Biochemist: The target is DNA polymerase III subunit beta from Azospirillaceae: MNPEQAVSKLRAHEAELHRAGVAHLFLVGDSVPAERGGGVELFLDTHDPRFSLIELADIQDRVRAILGRQSDVVTRDSLHPRLRNRIEAEALCVF

The starting antibody Fv, numbered sequentially along each chain, is: VH: QVQLQQWGAGLLKPSETLSLTCGVYGEIYEYDLWSWVRQPPGKRLEWIGEIDYEGSPVYHPSLKSRVTISLDMSKNQFSLNLTSVTAADTAVYFCARLGFSGTSGFGPWGQGTLVTVSS VL: DIQMTQSPSFVSASVGDRVTITCRASQGVLDNLAWYQQKPGKAPKLVIYAASRLESGVPSRFSGSGSGTEFTLTISSLQPEDFATYYCQHVSGLYSFGQGTKLEIK

Here is the predicted structure of the unmutated complex.
Amino acid sequence: MNPEQAVSKLRAHEAELHRAGVAHLFLVGDSVPAERGGGVELFLDTHDPRFSLIELADIQDRVRAILGRQSDVVTRDSLHPRLRNRIEAEALCVF
Amino acid sequence: QVQLQQWGAGLLKPSETLSLTCGVYGEIYEYDLWSWVRQPPGKRLEWIGEIDYEGSPVYHPSLKSRVTISLDMSKNQFSLNLTSVTAADTAVYFCARLGFSGTSGFGPWGQGTLVTVSS
Amino acid sequence: DIQMTQSPSFVSASVGDRVTITCRASQGVLDNLAWYQQKPGKAPKLVIYAASRLESGVPSRFSGSGSGTEFTLTISSLQPEDFATYYCQHVSGLYSFGQGTKLEIK
């Protein structure tokens, strides 16, 4: 699976992900390695002030089902401070 | 799948410089952070410092004056130098990777190197 | 600088037991919390990341919960290979580790 395929699959479920609490979804660049057993990494924005780790866990389960592989979803605030600016600048916007 | 292998001298005298190298085998991503961690006998793990893809290190404040971490991208290796060692620096030293999300834990780890500083 | 405190320091348990280990942070850490298993003479092995996410290849009897300042690691049915020392870690800042919990066979 390449980054464009991952974005396409996620976009097909945009309405579902919005209902789960995702305002914006981003794919971290180069997080879809060809030979690694590692996962796809994404970060999101939410507009819901009640958004919690419960909603985040639910969204991660949905993303894993949509992509059919290991995936991690974090909030933008959870991005490592040393890496945040570069990750944000290089991310692929899903929606 | 990334694997880490580490090497260097394990027996030092006081005032010598500890020098360890970690080789990274597999795909390296620009968002990885590469760390050194040590564990004194019977004590908790202690983070020493990290280095990013651009070779910019960050060190634990308690060790900053004695520690240097360096990156050699041509060899996919990063190194630890700790100067002016004492018996308090006796520990098992590990290299480790931190993934790019900031919520991943440390893994994989190197196999560990026991460094003993004679008293 | 965030300090991590584990309890208990030791657990004596039998195969099949349910075991819970607690980790407290001196300040809120959101879900930036990892749990490691370490056996003598070995490197730590990541078990749980992001407070509750199971690392690939780790048996489902392991689970993590909590957020903010209080976190737990639970082993639902203890197996012989689970006897080890367990560490929590704040995965940010200075990456502080807890002092460890040694899980011993009864």

Structural biologist: The structures and binding effects, however plausible, are computed rather than measured.

Biochemist: What does heavy F100G do?

Structural biologist: Heavy Phe100, in CDR-H3, rests against the target's Val28 and Glu41. Removing its ring is predicted to be helpful, and this variant becomes the current lead. Glycine only grazes Glu41, but neighbouring heavy Ser101 gains a hydrogen bond to it. The ring may have obstructed a better polar contact.

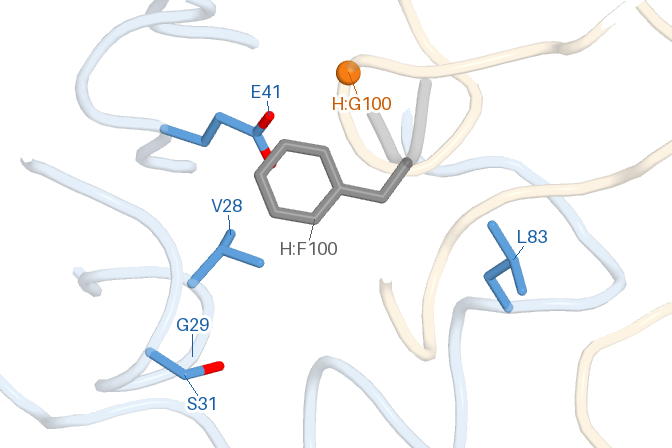
Heavy F100G, with the old residue gray, the new one orange, and target residues including Val28 and Glu41 blue. Here and below, any dashes link polar atoms that lie close in one sampled model; the discussion ignores those that don't recur across predictions.

Biochemist: How about heavy Y53F and V58I with light D31E?

Structural biologist: Heavy Tyr53 brushes target Arg86, heavy Val58 lies against target Arg82, and light Asp31 meets target Leu53. The combination is predicted to be harmless but no better, so it is not kept. These conservative replacements make much the same contacts.

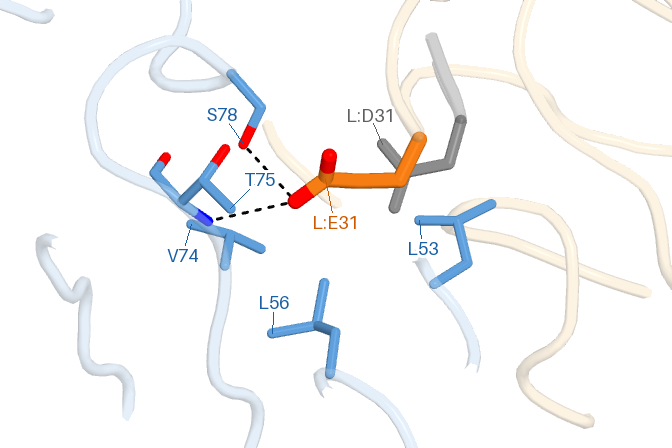
Light D31E near target Leu53, Leu56 and Ser78.

Biochemist: And heavy L98F?

Structural biologist: Heavy Leu98, in CDR-H3, just reaches the target's His80. This mutation is predicted to be harmful. Phenylalanine packs more fully against His80 and the light chain gains contacts, but heavy Ser101 loses its hydrogen bond to target Glu41. The extra bulk may displace the loop.

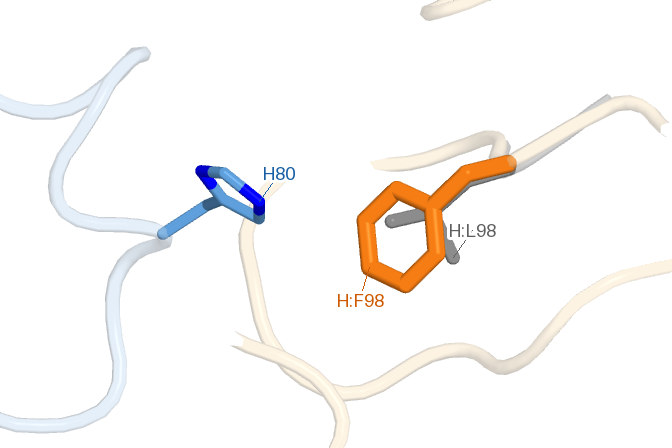
Heavy L98F beside target His80.

Biochemist: What happens with light L30N?

Structural biologist: Light Leu30, in CDR-L1, skims the target's Asp77 and Ser78. The swap is predicted to be harmless, and the current lead stands. Asparagine finds no lasting contact, suggesting that the leucine contributes little here.

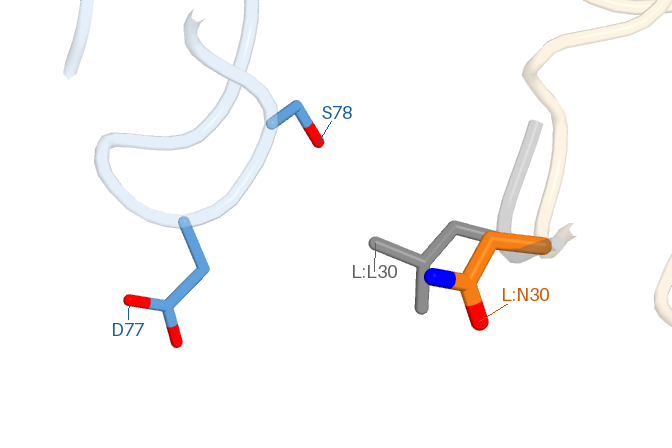
Light L30N near target Asp77 and Ser78.

Biochemist: What about heavy I28V and Y53H with light Y49F?

Structural biologist: Heavy Ile28 has no consistent partner, and heavy Tyr53 grazes target Arg86. Light Tyr49, in the framework, packs against target Asp72 and hydrogen bonds to it. Together the mutations are predicted to be harmful. The histidine gains a hydrogen bond to Arg86, but phenylalanine lacks the hydroxyl that bonded to Asp72. That loss is a plausible cause, though no variant isolates it.

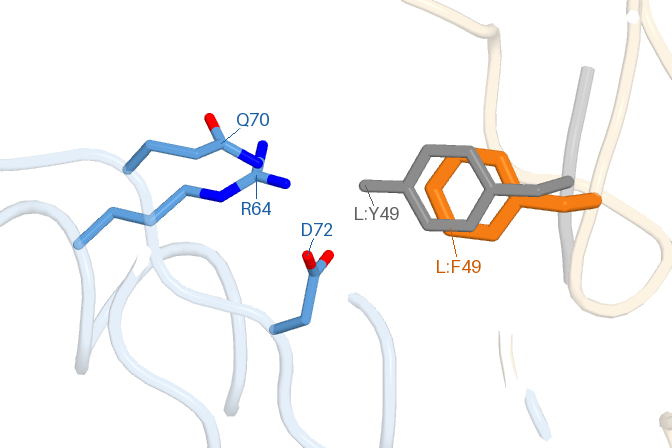
Light Y49F with target Arg64, Gln70 and Asp72.

Biochemist: How does heavy Y29P fare?

Structural biologist: Heavy Tyr29, in CDR-H1, leans on the target's Arg36. Proline there is predicted to be harmful. It makes no stable target contact, so the cost could come from lost packing or from proline's constraint on the backbone.

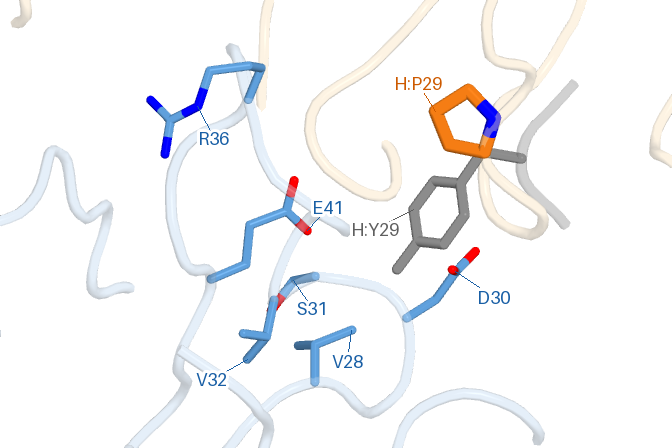
Heavy Y29P near target Asp30 and Arg36.

Biochemist: And heavy L33F?

Structural biologist: Heavy Leu33, also in CDR-H1, nestles against the target's His80 and Leu83. Enlarging it is predicted to be very harmful. The ring keeps both partners and reaches target Arg82, but heavy Asp52 stops packing against that arginine, and heavy Thr103 against target Val74. The space probably suits leucine's size, with a ring crowding its neighbours.

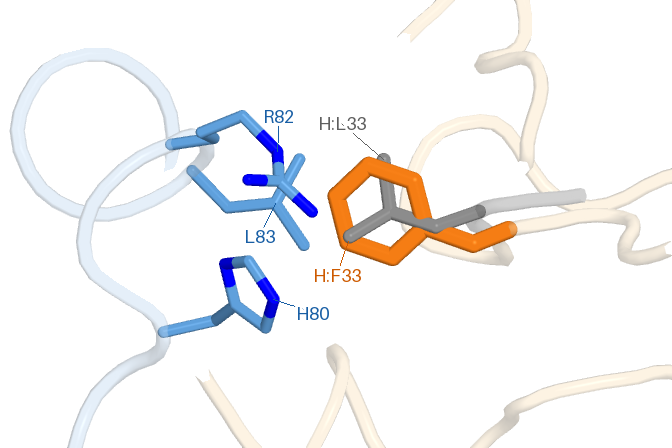
Heavy L33F among target His80, Arg82 and Leu83.

Biochemist: What does heavy Y29S do?

Structural biologist: It again removes the ring that lies on target Arg36. This variant is predicted to be harmless, leaving the current lead unchanged. Serine has no lasting contact either, so the ring appears dispensable, and proline's penalty more likely comes from the backbone.

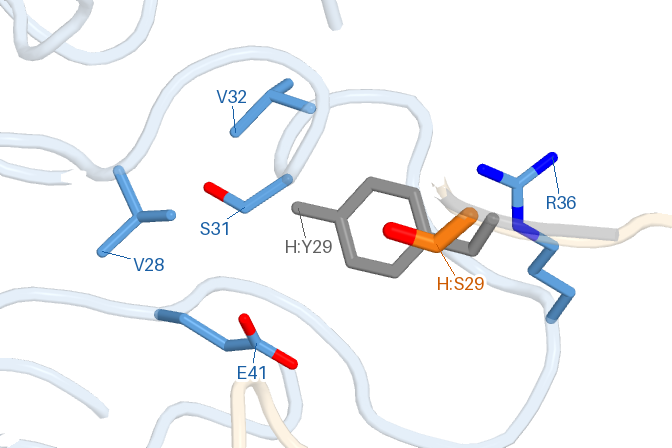
Heavy Y29S near target Ser31 and Arg36.

Biochemist: What about heavy G100F with light L30P and S92N?

Structural biologist: All three make only glancing contacts: heavy Gly100 with target Glu41, light Leu30 with target Asp77 and Ser78, and light Ser92 with target Pro81. The set is predicted to be strongly harmful. The restored ring presses on target Val28, Glu41, Leu79 and Ile87, proline loses contact, and asparagine still grazes Pro81. A poorly accommodated ring would fit the earlier preference for glycine, but proline may also distort CDR-L1.

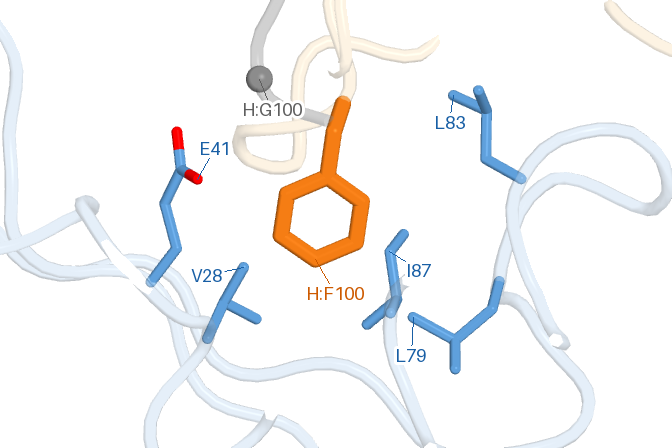
Heavy G100F among target Val28, Glu41, Leu79 and Ile87.

Biochemist: And heavy Y29T and E50D with light Y95Q?

Structural biologist: Heavy Tyr29 meets target Arg36, heavy Glu50 forms a salt bridge with target Arg82, and light Tyr95 hydrogen bonds to target His80. This variant is predicted to be harmful. Threonine keeps the packing and aspartate the bridge, but glutamine hardly reaches His80. The missing hydrogen bond may be responsible, although heavy Asp52 and Thr103 also lose packing.

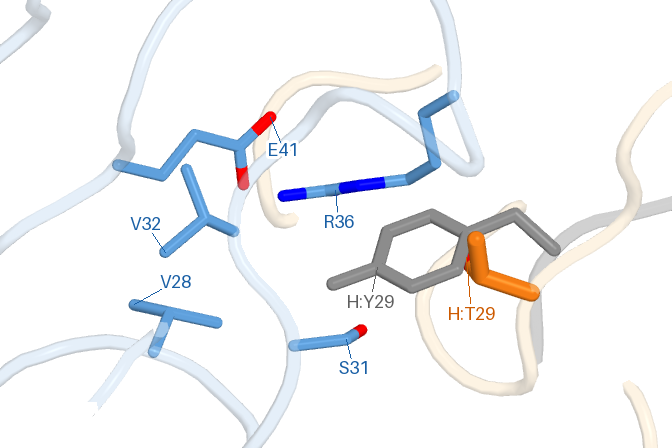
Heavy Y29T near target Val32 and Arg36.

Biochemist: What happens with light R53H?

Structural biologist: Light Arg53, in CDR-L2, forms a salt bridge with target Asp72 and hydrogen bonds to the target's Gln60 and Val73 backbone. Histidine is predicted to be harmful. It holds only Gln60, probably because it is too short, and too rarely charged, to serve all three partners.

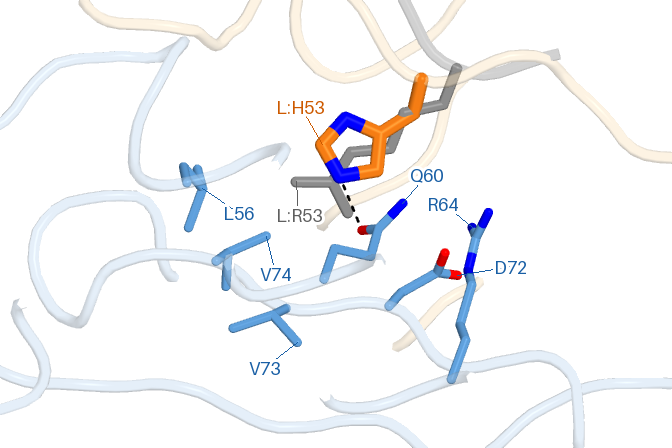
Light R53H with target Gln60, Asp72 and Val73.

Biochemist: And light R53H together with heavy P57L and G102Y?

Structural biologist: Besides that arginine's network, heavy Pro57 brushes target Arg82, and heavy Gly102 skims target His80 and Leu83. The prediction is that these are very harmful together. Leucine changes little and tyrosine engages target Asp72 and Val74, but histidine now has no steady partner, and heavy Thr103 loses its packing on Val74. The tyrosine may displace existing contacts, though its share is uncertain.

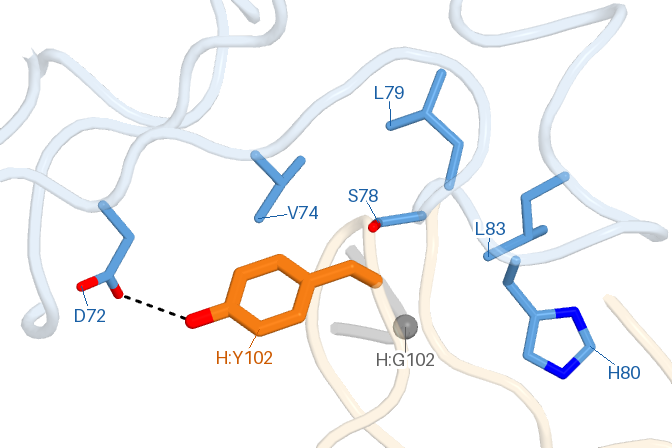
Heavy G102Y near target Asp72, Val74 and His80.

Biochemist: How about heavy E30K and V58Y with light D31I?

Structural biologist: Heavy Glu30 bonds through its backbone to target Arg86 but sits near the similarly charged target Glu90. Heavy Val58 contacts target Arg82, and light Asp31 target Leu53. The trio is predicted to be helpful and becomes the current lead. Lysine keeps the backbone bond and forms a salt bridge with Glu90, tyrosine lies against Arg82, and isoleucine lightly touches a mostly hydrophobic patch. Arg82 trades heavy Asp52 and Ser56 for the backbone of light Gly93, while light Asn32 bonds to the backbone of target Ser78. Turning repulsion into attraction is an appealing explanation, but no mutation can be credited alone.

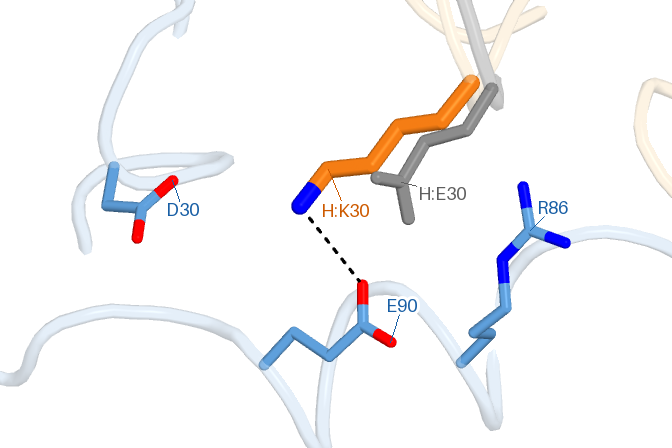
Heavy E30K with target Asp30, Arg86 and Glu90.

Biochemist: What about heavy Y58V and G100F with light L30S?

Structural biologist: Heavy Tyr58 rests on target Arg82, heavy Gly100 grazes target Glu41, and light Leu30 now packs against target Asp77 and Ser78. This variant is predicted to be severely harmful. The binder shifts, Arg82 returns to its earlier partners, serine loses contact, and heavy Ser101 gives up its bond to Glu41. Crowding by the ring is again a suspect, though the other mutations may contribute.

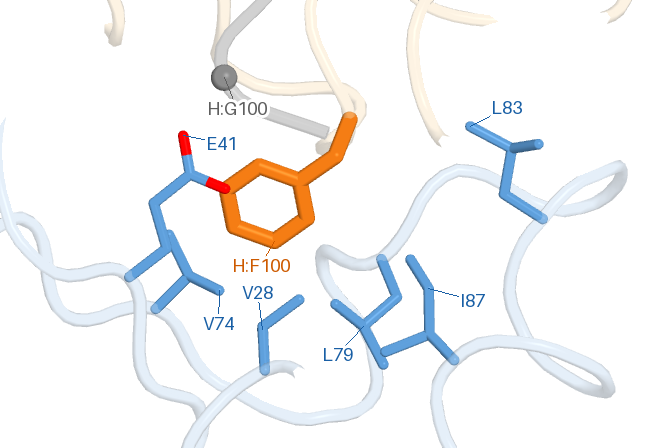
Heavy G100F near target Val28, Glu41 and Ile87, with the old binder laid onto the new pose.

Biochemist: And heavy Y29I and L33I with light G93V?

Structural biologist: Heavy Tyr29 touches target Arg36, heavy Leu33 meets target His80 and Leu83, and the light Gly93 backbone bonds to target Arg82. Changing all three is predicted to be very harmful. Valine keeps the backbone bond, but the isoleucines let go of Arg36 and His80. Although heavy Asp32 gains a salt bridge to Arg36, heavy Lys30 loses its own and heavy Tyr31 loses packing. Two side chains branching close to the backbone may reshape CDR-H1.

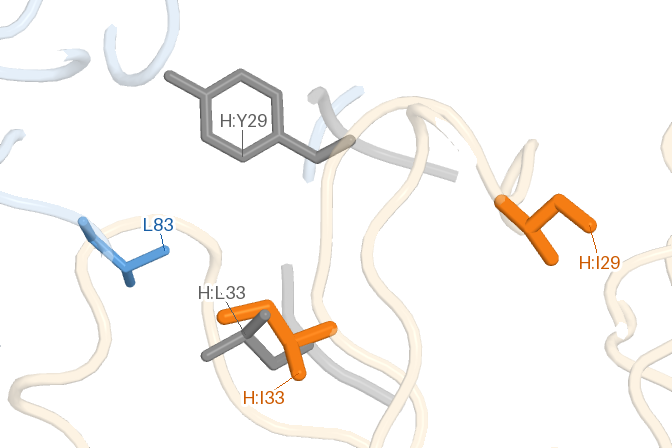
Heavy Y29I and L33I with target Leu83, the old binder laid onto the new pose.

Biochemist: Which design is best overall?

Structural biologist: The one carrying heavy E30K, V58Y and F100G with light D31I, which is predicted to be far better than the start: VH: QVQLQQWGAGLLKPSETLSLTCGVYGEIYKYDLWSWVRQPPGKRLEWIGEIDYEGSPYYHPSLKSRVTISLDMSKNQFSLNLTSVTAADTAVYFCARLGGSGTSGFGPWGQGTLVTVSS VL: DIQMTQSPSFVSASVGDRVTITCRASQGVLINLAWYQQKPGKAPKLVIYAASRLESGVPSRFSGSGSGTEFTLTISSLQPEDFATYYCQHVSGLYSFGQGTKLEIK

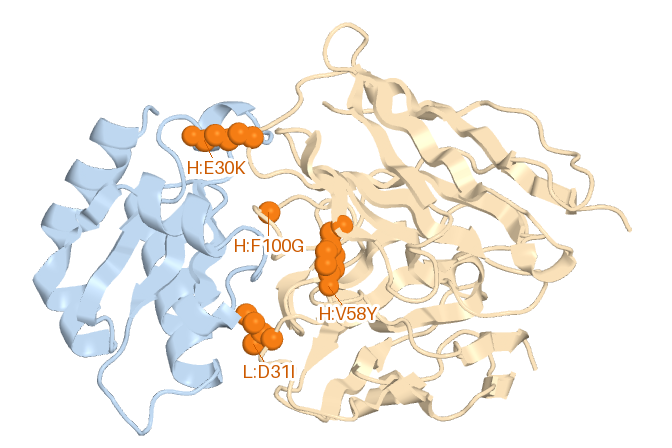
The final complex, with the target pale blue, the binder pale orange and the changed side chains as orange spheres.

Biochemist: So what does this target want from a binder?

Structural biologist: The predictions favor complementary charges: light Arg53 at target Asp72, heavy Glu50 at target Arg82, and probably heavy Lys30 at target Glu90. They also appear to favor hydrogen-bonding tyrosines at light 49 and 95, facing target Asp72 and His80. Heavy Tyr31 and Tyr58 supply packing, while heavy 33 suits a medium-sized leucine against target His80 and Leu83. Glycine is preferred at heavy 100, where the adjacent serine can reach target Glu41.

Heavy 29 tolerates serine and light 30 asparagine, at least in an earlier lead. The predictions discourage proline at heavy 29, histidine at light 53, and aromatic rings at heavy 33, 98, 100 and possibly 102, even where those rings add contacts.